# Editing a nanobody against a HicB family antitoxin

The target was a type II toxin-antitoxin system HicB family antitoxin from a Chloroflexota bacterium.

Target sequence: MRYTIVLEPEEDEVGGYAVSVPALPGCFSQGRTVDEALAHIREAIALHVGALRRDGERFPPDVTPIVAAVEVEPAEPQPVDATLFVDLDADEVPAGSLPG

Starting nanobody, numbered sequentially along the chain: QVQLAETGGGLVQPGGARTLSCAASESIFKKFIMGWYRQAPGKPRELVAEISPLGVTMYGDSLKGRFTISRDNAANTVNLQMNNLAPEDTALYYCNAYFFTDDEEYDYWGQGTQVTVSS

A model of the two together, with the target as the first chain:
Amino acid sequence: MRYTIVLEPEEDEVGGYAVSVPALPGCFSQGRTVDEALAHIREAIALHVGALRRDGERFPPDVTPIVAAVEVEPAEPQPVDATLFVDLDADEVPAGSLPG
Amino acid sequence: QVQLAETGGGLVQPGGARTLSCAASESIFKKFIMGWYRQAPGKPRELVAEISPLGVTMYGDSLKGRFTISRDNAANTVNLQMNNLAPEDTALYYCNAYFFTDDEEYDYWGQGTQVTVSS
Repeated sequence: MRYTIVLEPEEDEVGGYAVSVPALPGCFSQGRTVDEALAHIREAIALHVGALRRDGERFPPDVTPIVAAVEVEPAEPQPVDATLFVDLDADEVPAGSLPG
Repeated sequence: QVQLAETGGGLVQPGGARTLSCAASESIFKKFIMGWYRQAPGKPRELVAEISPLGVTMYGDSLKGRFTISRDNAANTVNLQMNNLAPEDTALYYCNAYFFTDDEEYDYWGQGTQVTVSS
């Protein structure tokens, strides 16, 4: 079986990588190198899938996340008397922009 | 023949601590996911903790960080440190060794060791 994993560099002083599995919520591991992180997440997946198998549950299908970037504008302090109609238009969603 | 030797059970007072130990052959210890399950009377067996050959762990949801599983590679044992024990932790604790592939599944259980938390 195959599951997509996501590696993220650790931000603390020790370094290394944190690993998650999009298809298996709660399945995490880490390692000091990419190779160690991969060995650990293989075993973390085995623990998680093994539990599902023993409970007679179906294996979740793989999930391949989409990685994208967006450009944002810096926020500026707003005057107290600003006539921005934040209550009228910002909460109206036409369609197709909600997380799915 | 696979045998899992559990030790460390017994009577303990609330708030107390106890360590369970499970010894296995080297071949089991090196390859199998090992861990602890527990079963209180009238309840289903539940996961307490598991640990992989490389030391990856998984814990049952109800433990709230009070239990720690570890490996002793010199002794070929898997140990469960239980802290701040409460009466709801009273159960028969089983050592388990589990291994599977797409084609094969091996699931070995110890006889269980009783932990009783009472005032």

All structures and binding changes described here were predicted by computation, and none was measured.

## Round 1: Asn96Asp + Phe100Trp

Asn96Asp + Phe100Trp, both in the binder's CDR3, was predicted to stabilize the complex, and this design became the template for further edits. Asn96 had hydrogen-bonded to target Arg54, and the similarly sized but negatively charged aspartate made that contact a salt bridge.

Phe100 had rested against target Ala46, Val49, Gly50 and Arg53. Tryptophan kept these contacts, reached target Met1 and hydrogen-bonded to the backbone of target Ala46, as its larger ring and NH group allow. Either edit, or both, could have supplied the gain.

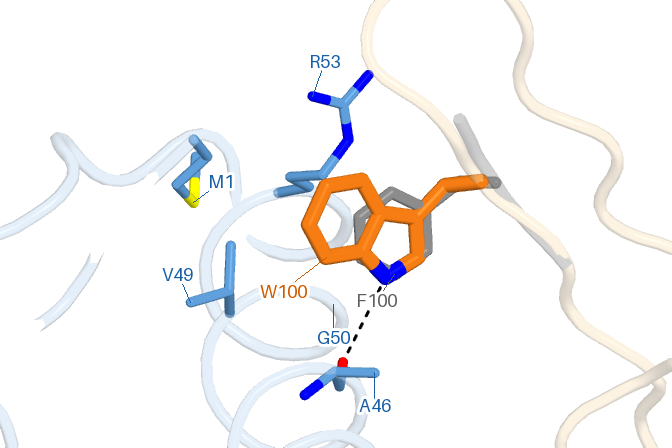
Phe100Trp, with the old side chain in gray, the new one in orange, and target Met1, Ala46, Val49, Gly50 and Arg53 in blue. Here and below, any dashes link polar atoms that lie close in one sampled model; the text counts only contacts that most of the models share.

## Round 2: Tyr98Phe

Tyr98Phe, in CDR3, underperformed the template in silico and was dropped. Without its hydroxyl, the ring still lay against target Gly50 and Arg54, and both it and binder Glu105 gained packing with target Arg53. Nearby, however, binder Trp100 lost its hydrogen bond to target Ala46 and its contact with target Gly50. Tyrosine may therefore have helped to seat the neighboring tryptophan.

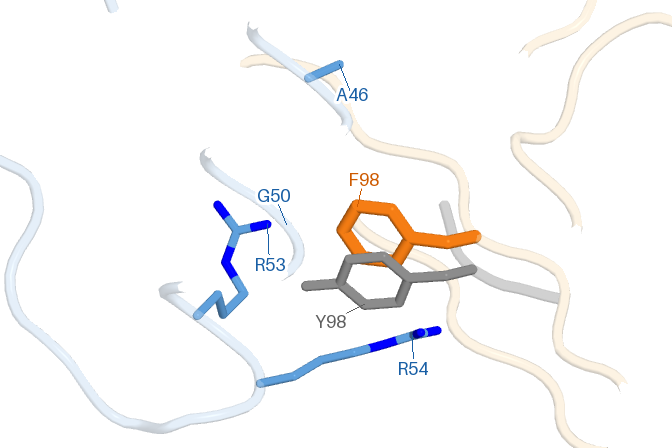
Tyr98Phe beside target Ala46, Gly50, Arg53 and Arg54.

## Round 3: Tyr98Phe + Asp102Glu + Asp107Glu

The CDR3 combination Tyr98Phe + Asp102Glu + Asp107Glu was predicted to destabilize the complex greatly, so the template stayed. Glu102 reached the backbone of target Met1 with a hydrogen bond that the shorter aspartate had lacked, and Glu107 preserved the salt bridge to target Arg54.

Phe98 packed as in round 2, and binder Trp100 suffered the same losses, now also parting from target Arg53. This repeated disturbance pointed toward Tyr98Phe, although the glutamates' share could not be separated.

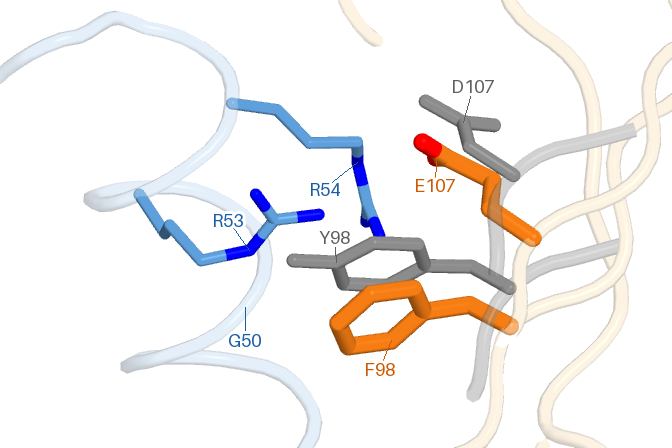
Tyr98Phe + Asp107Glu with target Gly50, Arg53 and Arg54.

## Round 4: Pro53Ser + Trp100Phe

Pro53Ser + Trp100Phe underperformed by a wide margin in silico and was discarded. In the template, Pro53 of CDR2 only grazed target Glu43, while Trp100 covered a broad patch of the target helix. The edited binder could not be placed reliably, so its contacts were unknown. Phenylalanine had been accommodated in the starting design, which hinted that losing proline's rigidity contributed.

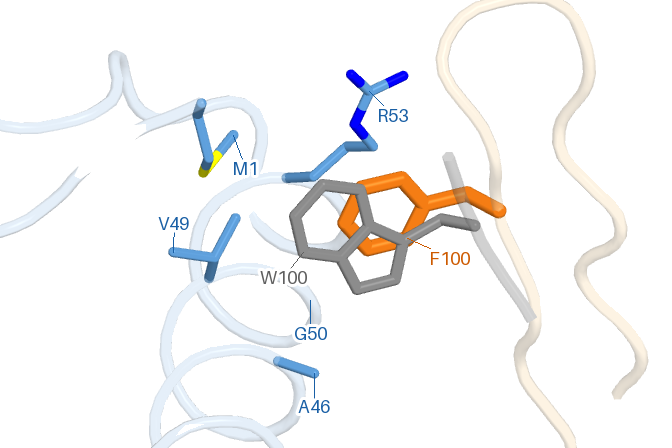
The Trp100Phe site with target Met1, Ala46, Val49, Gly50 and Arg53.

## Round 5: Ile33Val + Leu54Pro + Asp107Asn

A large destabilization was predicted for Ile33Val + Leu54Pro + Asp107Asn, which altered every CDR, and the template was retained. Ile33 had packed against target Ala46 and Leu47, Leu54 had touched target Ala39 and Glu43 with a backbone hydrogen bond to the latter, and Asp107 had paired with target Arg54.

No trustworthy arrangement of the new complex emerged. On chemical grounds, each edit could have hurt: valine has less reach, proline lacks a backbone NH, and asparagine carries no charge.

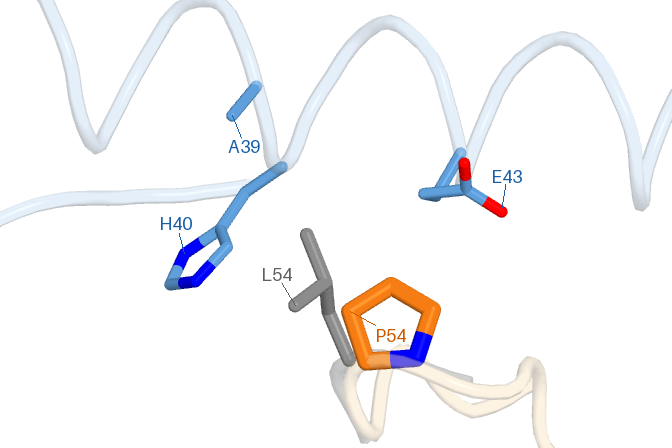
The Leu54Pro site with target Ala39, His40 and Glu43.

## Round 6: Thr57Ile + Thr101Tyr

Thr57Ile + Thr101Tyr, in CDR2 and CDR3 respectively, strongly underperformed in silico and was not kept. Position 57 only brushed target Leu47 with either side chain, and Tyr101 gave up threonine's faint contact with target Arg53.

Although binder Asp96 and Glu105 gained some packing, Trp100 came away from target Gly50 and Arg53. A bulky new neighbor may have shifted the tryptophan, but the edited residues' own contacts did not explain so large a setback.

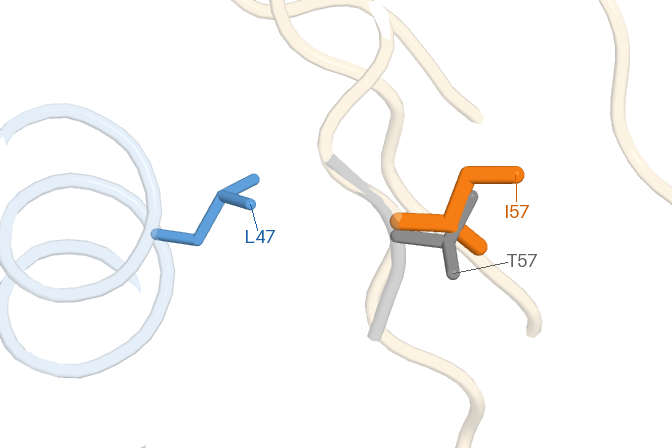
Thr57Ile near target Leu47.

## Round 7: Glu50Ile

Glu50Ile, in CDR2, was predicted to destabilize the complex, leaving the template unchanged. Glutamate had both leaned on target Leu47 and formed a salt bridge with target Arg54. Isoleucine kept only the packing. In this template, a more hydrophobic partner for the leucine apparently did not repay the lost charge pair.

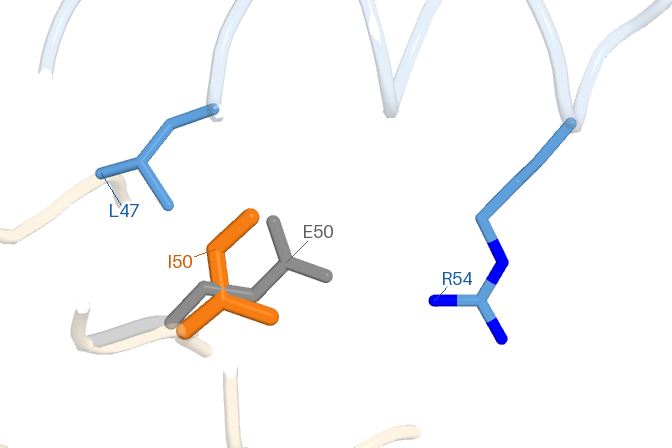
Glu50Ile with target Leu47 and Arg54.

## Round 8: Ser52Gly

Ser52Gly, also in CDR2, outperformed the template in silico and was carried forward. Serine had packed against target Glu43 and hydrogen-bonded to it, whereas glycine hardly touched the target. In exchange, the backbones of binder Gly55 and Val56 formed hydrogen bonds to that same glutamate. Removing the side chain probably gave the loop the room or flexibility to cradle the carboxylate with its backbone NH groups.

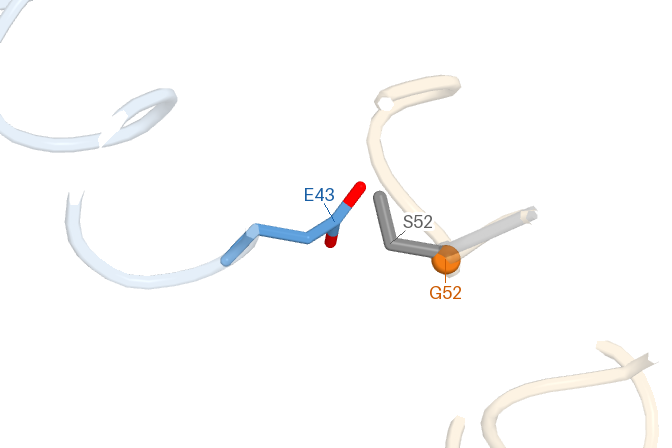
Ser52Gly next to target Glu43.

## Round 9: Glu50Ile + Asp102Glu + Asp107Glu

Glu50Ile + Asp102Glu + Asp107Glu was predicted to stabilize the complex and gave the new template. Before these edits, Glu50 bridged to target Arg54 but no longer packed against target Leu47, so isoleucine now added a hydrophobic contact in place of the salt bridge. Glu107 maintained the charge pair with target Arg54, position 102 remained peripheral, and binder Glu105 gained packing with target Arg53.

Each edit had appeared in a losing design in round 3 or 7. The arrival of Gly52, the retention of Tyr98 or the combination itself may have made the difference. An edit's value can depend on the sequence around it.

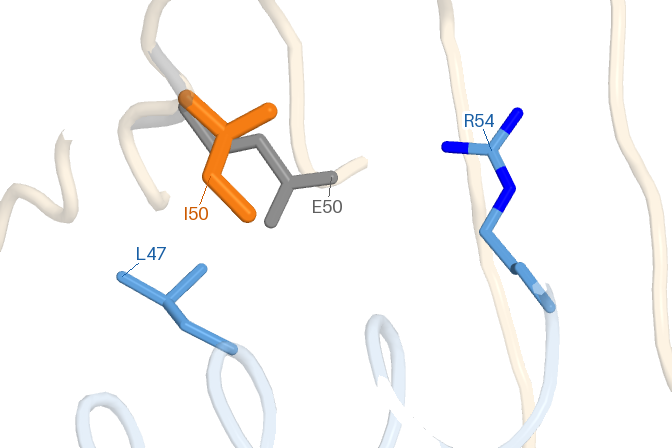
Glu50Ile alongside target Leu47 and Arg54.

## Round 10: Ile50Glu + Trp100Phe

Ile50Glu + Trp100Phe, which restored two starting residues, underperformed in silico and was set aside. Glu50 regained its salt bridge to target Arg54 at the expense of contact with target Leu47. Phe100 held only target Val49 and Gly50, lacking tryptophan's wider coverage and hydrogen bond.

Binder Tyr98 gained a hydrogen bond to the backbone of target Leu47, and Asp96 gained packing with target Arg54, but these did not compensate. The smaller ring was a plausible cause, though it was not tested alone.

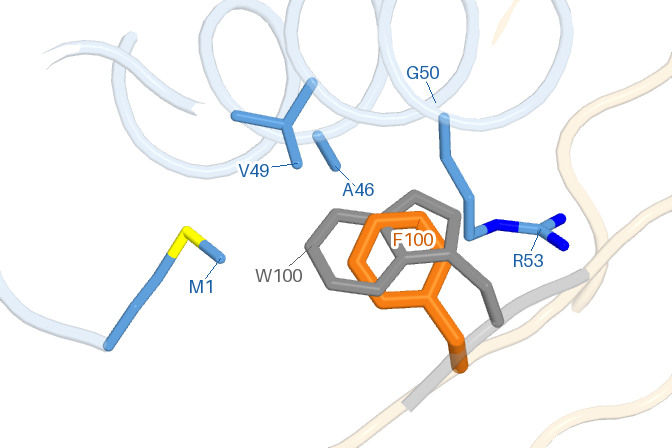
Trp100Phe among target Met1, Ala46, Val49, Gly50 and Arg53.

## Round 11: Pro53Arg + Asp96Arg + Tyr98Gly

Pro53Arg + Asp96Arg + Tyr98Gly was predicted to destabilize the complex severely and was rejected. Arg96 put a positive charge beside target Arg54, where aspartate had offered a negative one, and Gly98 removed the ring that had covered target Gly50 and Arg54. Binder Glu107 also lost its salt bridge, and Trp100 lost target Met1 and Arg53.

New backbone hydrogen bonds linked binder Arg53 to target Glu43 and binder Thr101 to target Arg53. Repulsion and lost packing probably outweighed them.

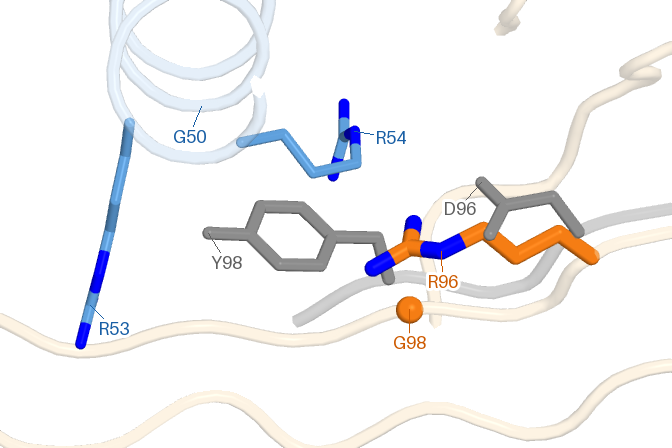
Asp96Arg + Tyr98Gly with target Gly50, Arg53 and Arg54.

## Round 12: Asp96Gly + Thr101Ser

With Asp96Gly + Thr101Ser, the design underperformed heavily in silico, and the template stood. Neither new residue kept a lasting contact with the target. Target Arg54 lost its salt bridges to binder positions 96 and 107, and binder Trp100 lost its hydrogen bond. Since Thr101 had made little contact, removal of the aspartate seemed the likelier cause.

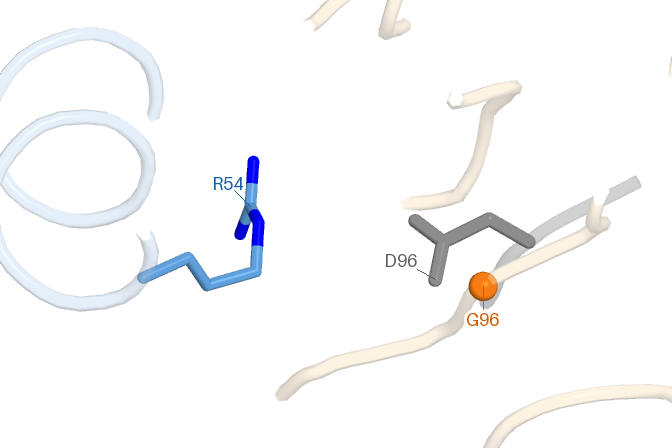
Asp96Gly near target Arg54.

## Round 13: Tyr98Thr + Glu105Tyr

The CDR3 pair Tyr98Thr + Glu105Tyr was predicted to destabilize the complex and went no further. The short threonine scarcely reached target Arg54, while Tyr105 lay against target Arg53 without glutamate's salt bridge. Binder Trp100 lost its hydrogen bond and its packing with target Gly50 and Arg53, again consistent with a supporting role for Tyr98.

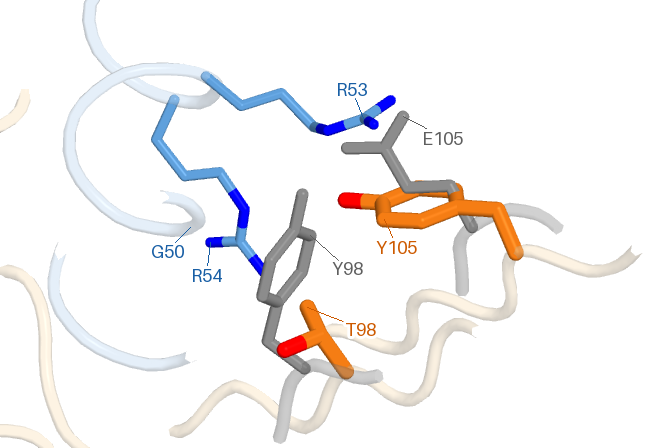
Tyr98Thr + Glu105Tyr with target Gly50, Arg53 and Arg54.

## Round 14: Pro53Ala + Asp96Glu

Pro53Ala + Asp96Glu greatly underperformed in silico and was not adopted. Ala53 gained a backbone hydrogen bond to target Glu43, and Glu96 kept the salt bridge to target Arg54, but the binder's framework Trp109 lost contact with that arginine. The longer acid may have displaced the arginine, or alanine may have loosened CDR2. The contacts alone did not account for the size of the drop.

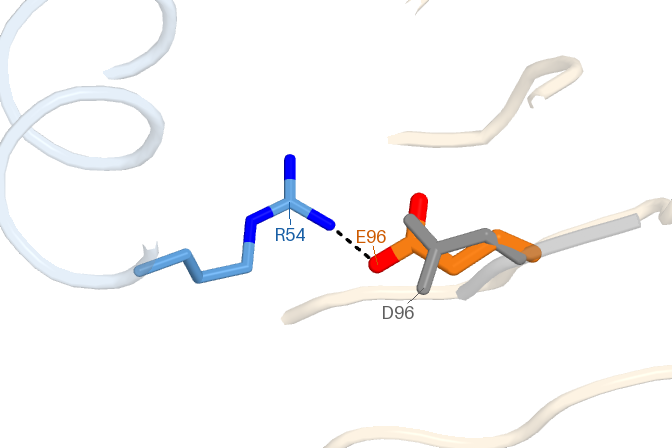
Asp96Glu beside target Arg54.

## Round 15: Leu54Glu + Thr101Ser + Glu107Asn

Destabilization was predicted for Leu54Glu + Thr101Ser + Glu107Asn, so the template was kept. Glu54 retained leucine's backbone hydrogen bond and packing with target Glu43 but lost target Ala39 and His40, and it brought one acid close to another. Ser101 lost a marginal contact, and neutral Asn107 could not sustain the salt bridge to target Arg54. Both reduced packing and poorer charge matching may have counted.

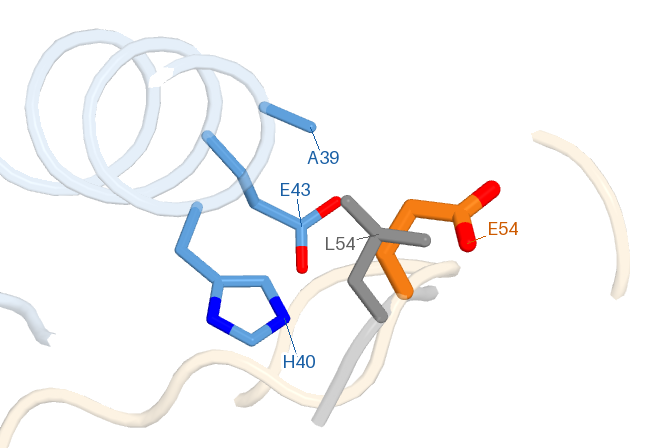
Leu54Glu with target Ala39, His40 and Glu43.

## Round 16: Ile51His + Tyr98Leu + Thr101Val

Ile51His + Tyr98Leu + Thr101Val underperformed drastically in silico and was discarded. Ile51 of CDR2 and Thr101 had only skimmed the target, whereas Tyr98 had lain across target Gly50 and Arg54. The new complex was too uncertain for its contacts to be read. Losing the tyrosine could have mattered, as could putting a polar histidine at a position that usually faces the nanobody's core.

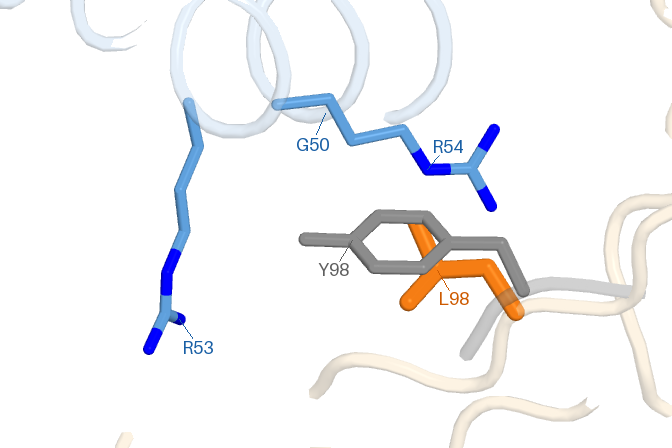
The Tyr98Leu site with target Gly50, Arg53 and Arg54.

## The final design

The best design was the template from round 9, carrying Glu50Ile + Ser52Gly + Asn96Asp + Phe100Trp + Asp102Glu + Asp107Glu. It far outperformed the starting nanobody in silico, and its interface was predicted with confidence.

Final sequence: QVQLAETGGGLVQPGGARTLSCAASESIFKKFIMGWYRQAPGKPRELVAIIGPLGVTMYGDSLKGRFTISRDNAANTVNLQMNNLAPEDTALYYCDAYFWTEDEEYEYWGQGTQVTVSS

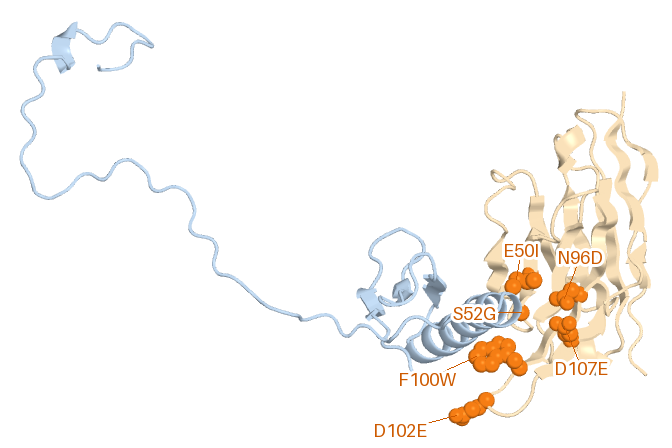
The whole final complex, with the target in pale blue, the binder in pale orange and the side chains that differ from the start as orange spheres.

## What this target wants from a binder

The predictions favored acidic and aromatic partners for the target's arginines. Target Arg54 paired with binder Asp96 and Glu107 and was flanked by Tyr37, Tyr98 and Trp109, while target Arg53 paired with binder Glu105. Over target Ala46, Val49 and Gly50, the favored designs placed a large ring able to donate a hydrogen bond, Trp100, apparently supported by Tyr98.

In CDR2, they favored glycine at position 52, with the backbone of residues 54 to 56 holding target Glu43. Hydrophobic Leu54 covered target Ala39 and His40, and binder Ile33, Val56 and Met58 gathered around target Leu47. Ile50 joined them, but was favored only in combination with other edits.

The predictions argued against replacing binder Tyr98, even with phenylalanine. Designs that shrank Trp100, replaced Pro53 or Thr101, lengthened Asp96, or removed the negative charge at position 96, 105 or 107 were also disfavored, although those edits were only tried alongside others.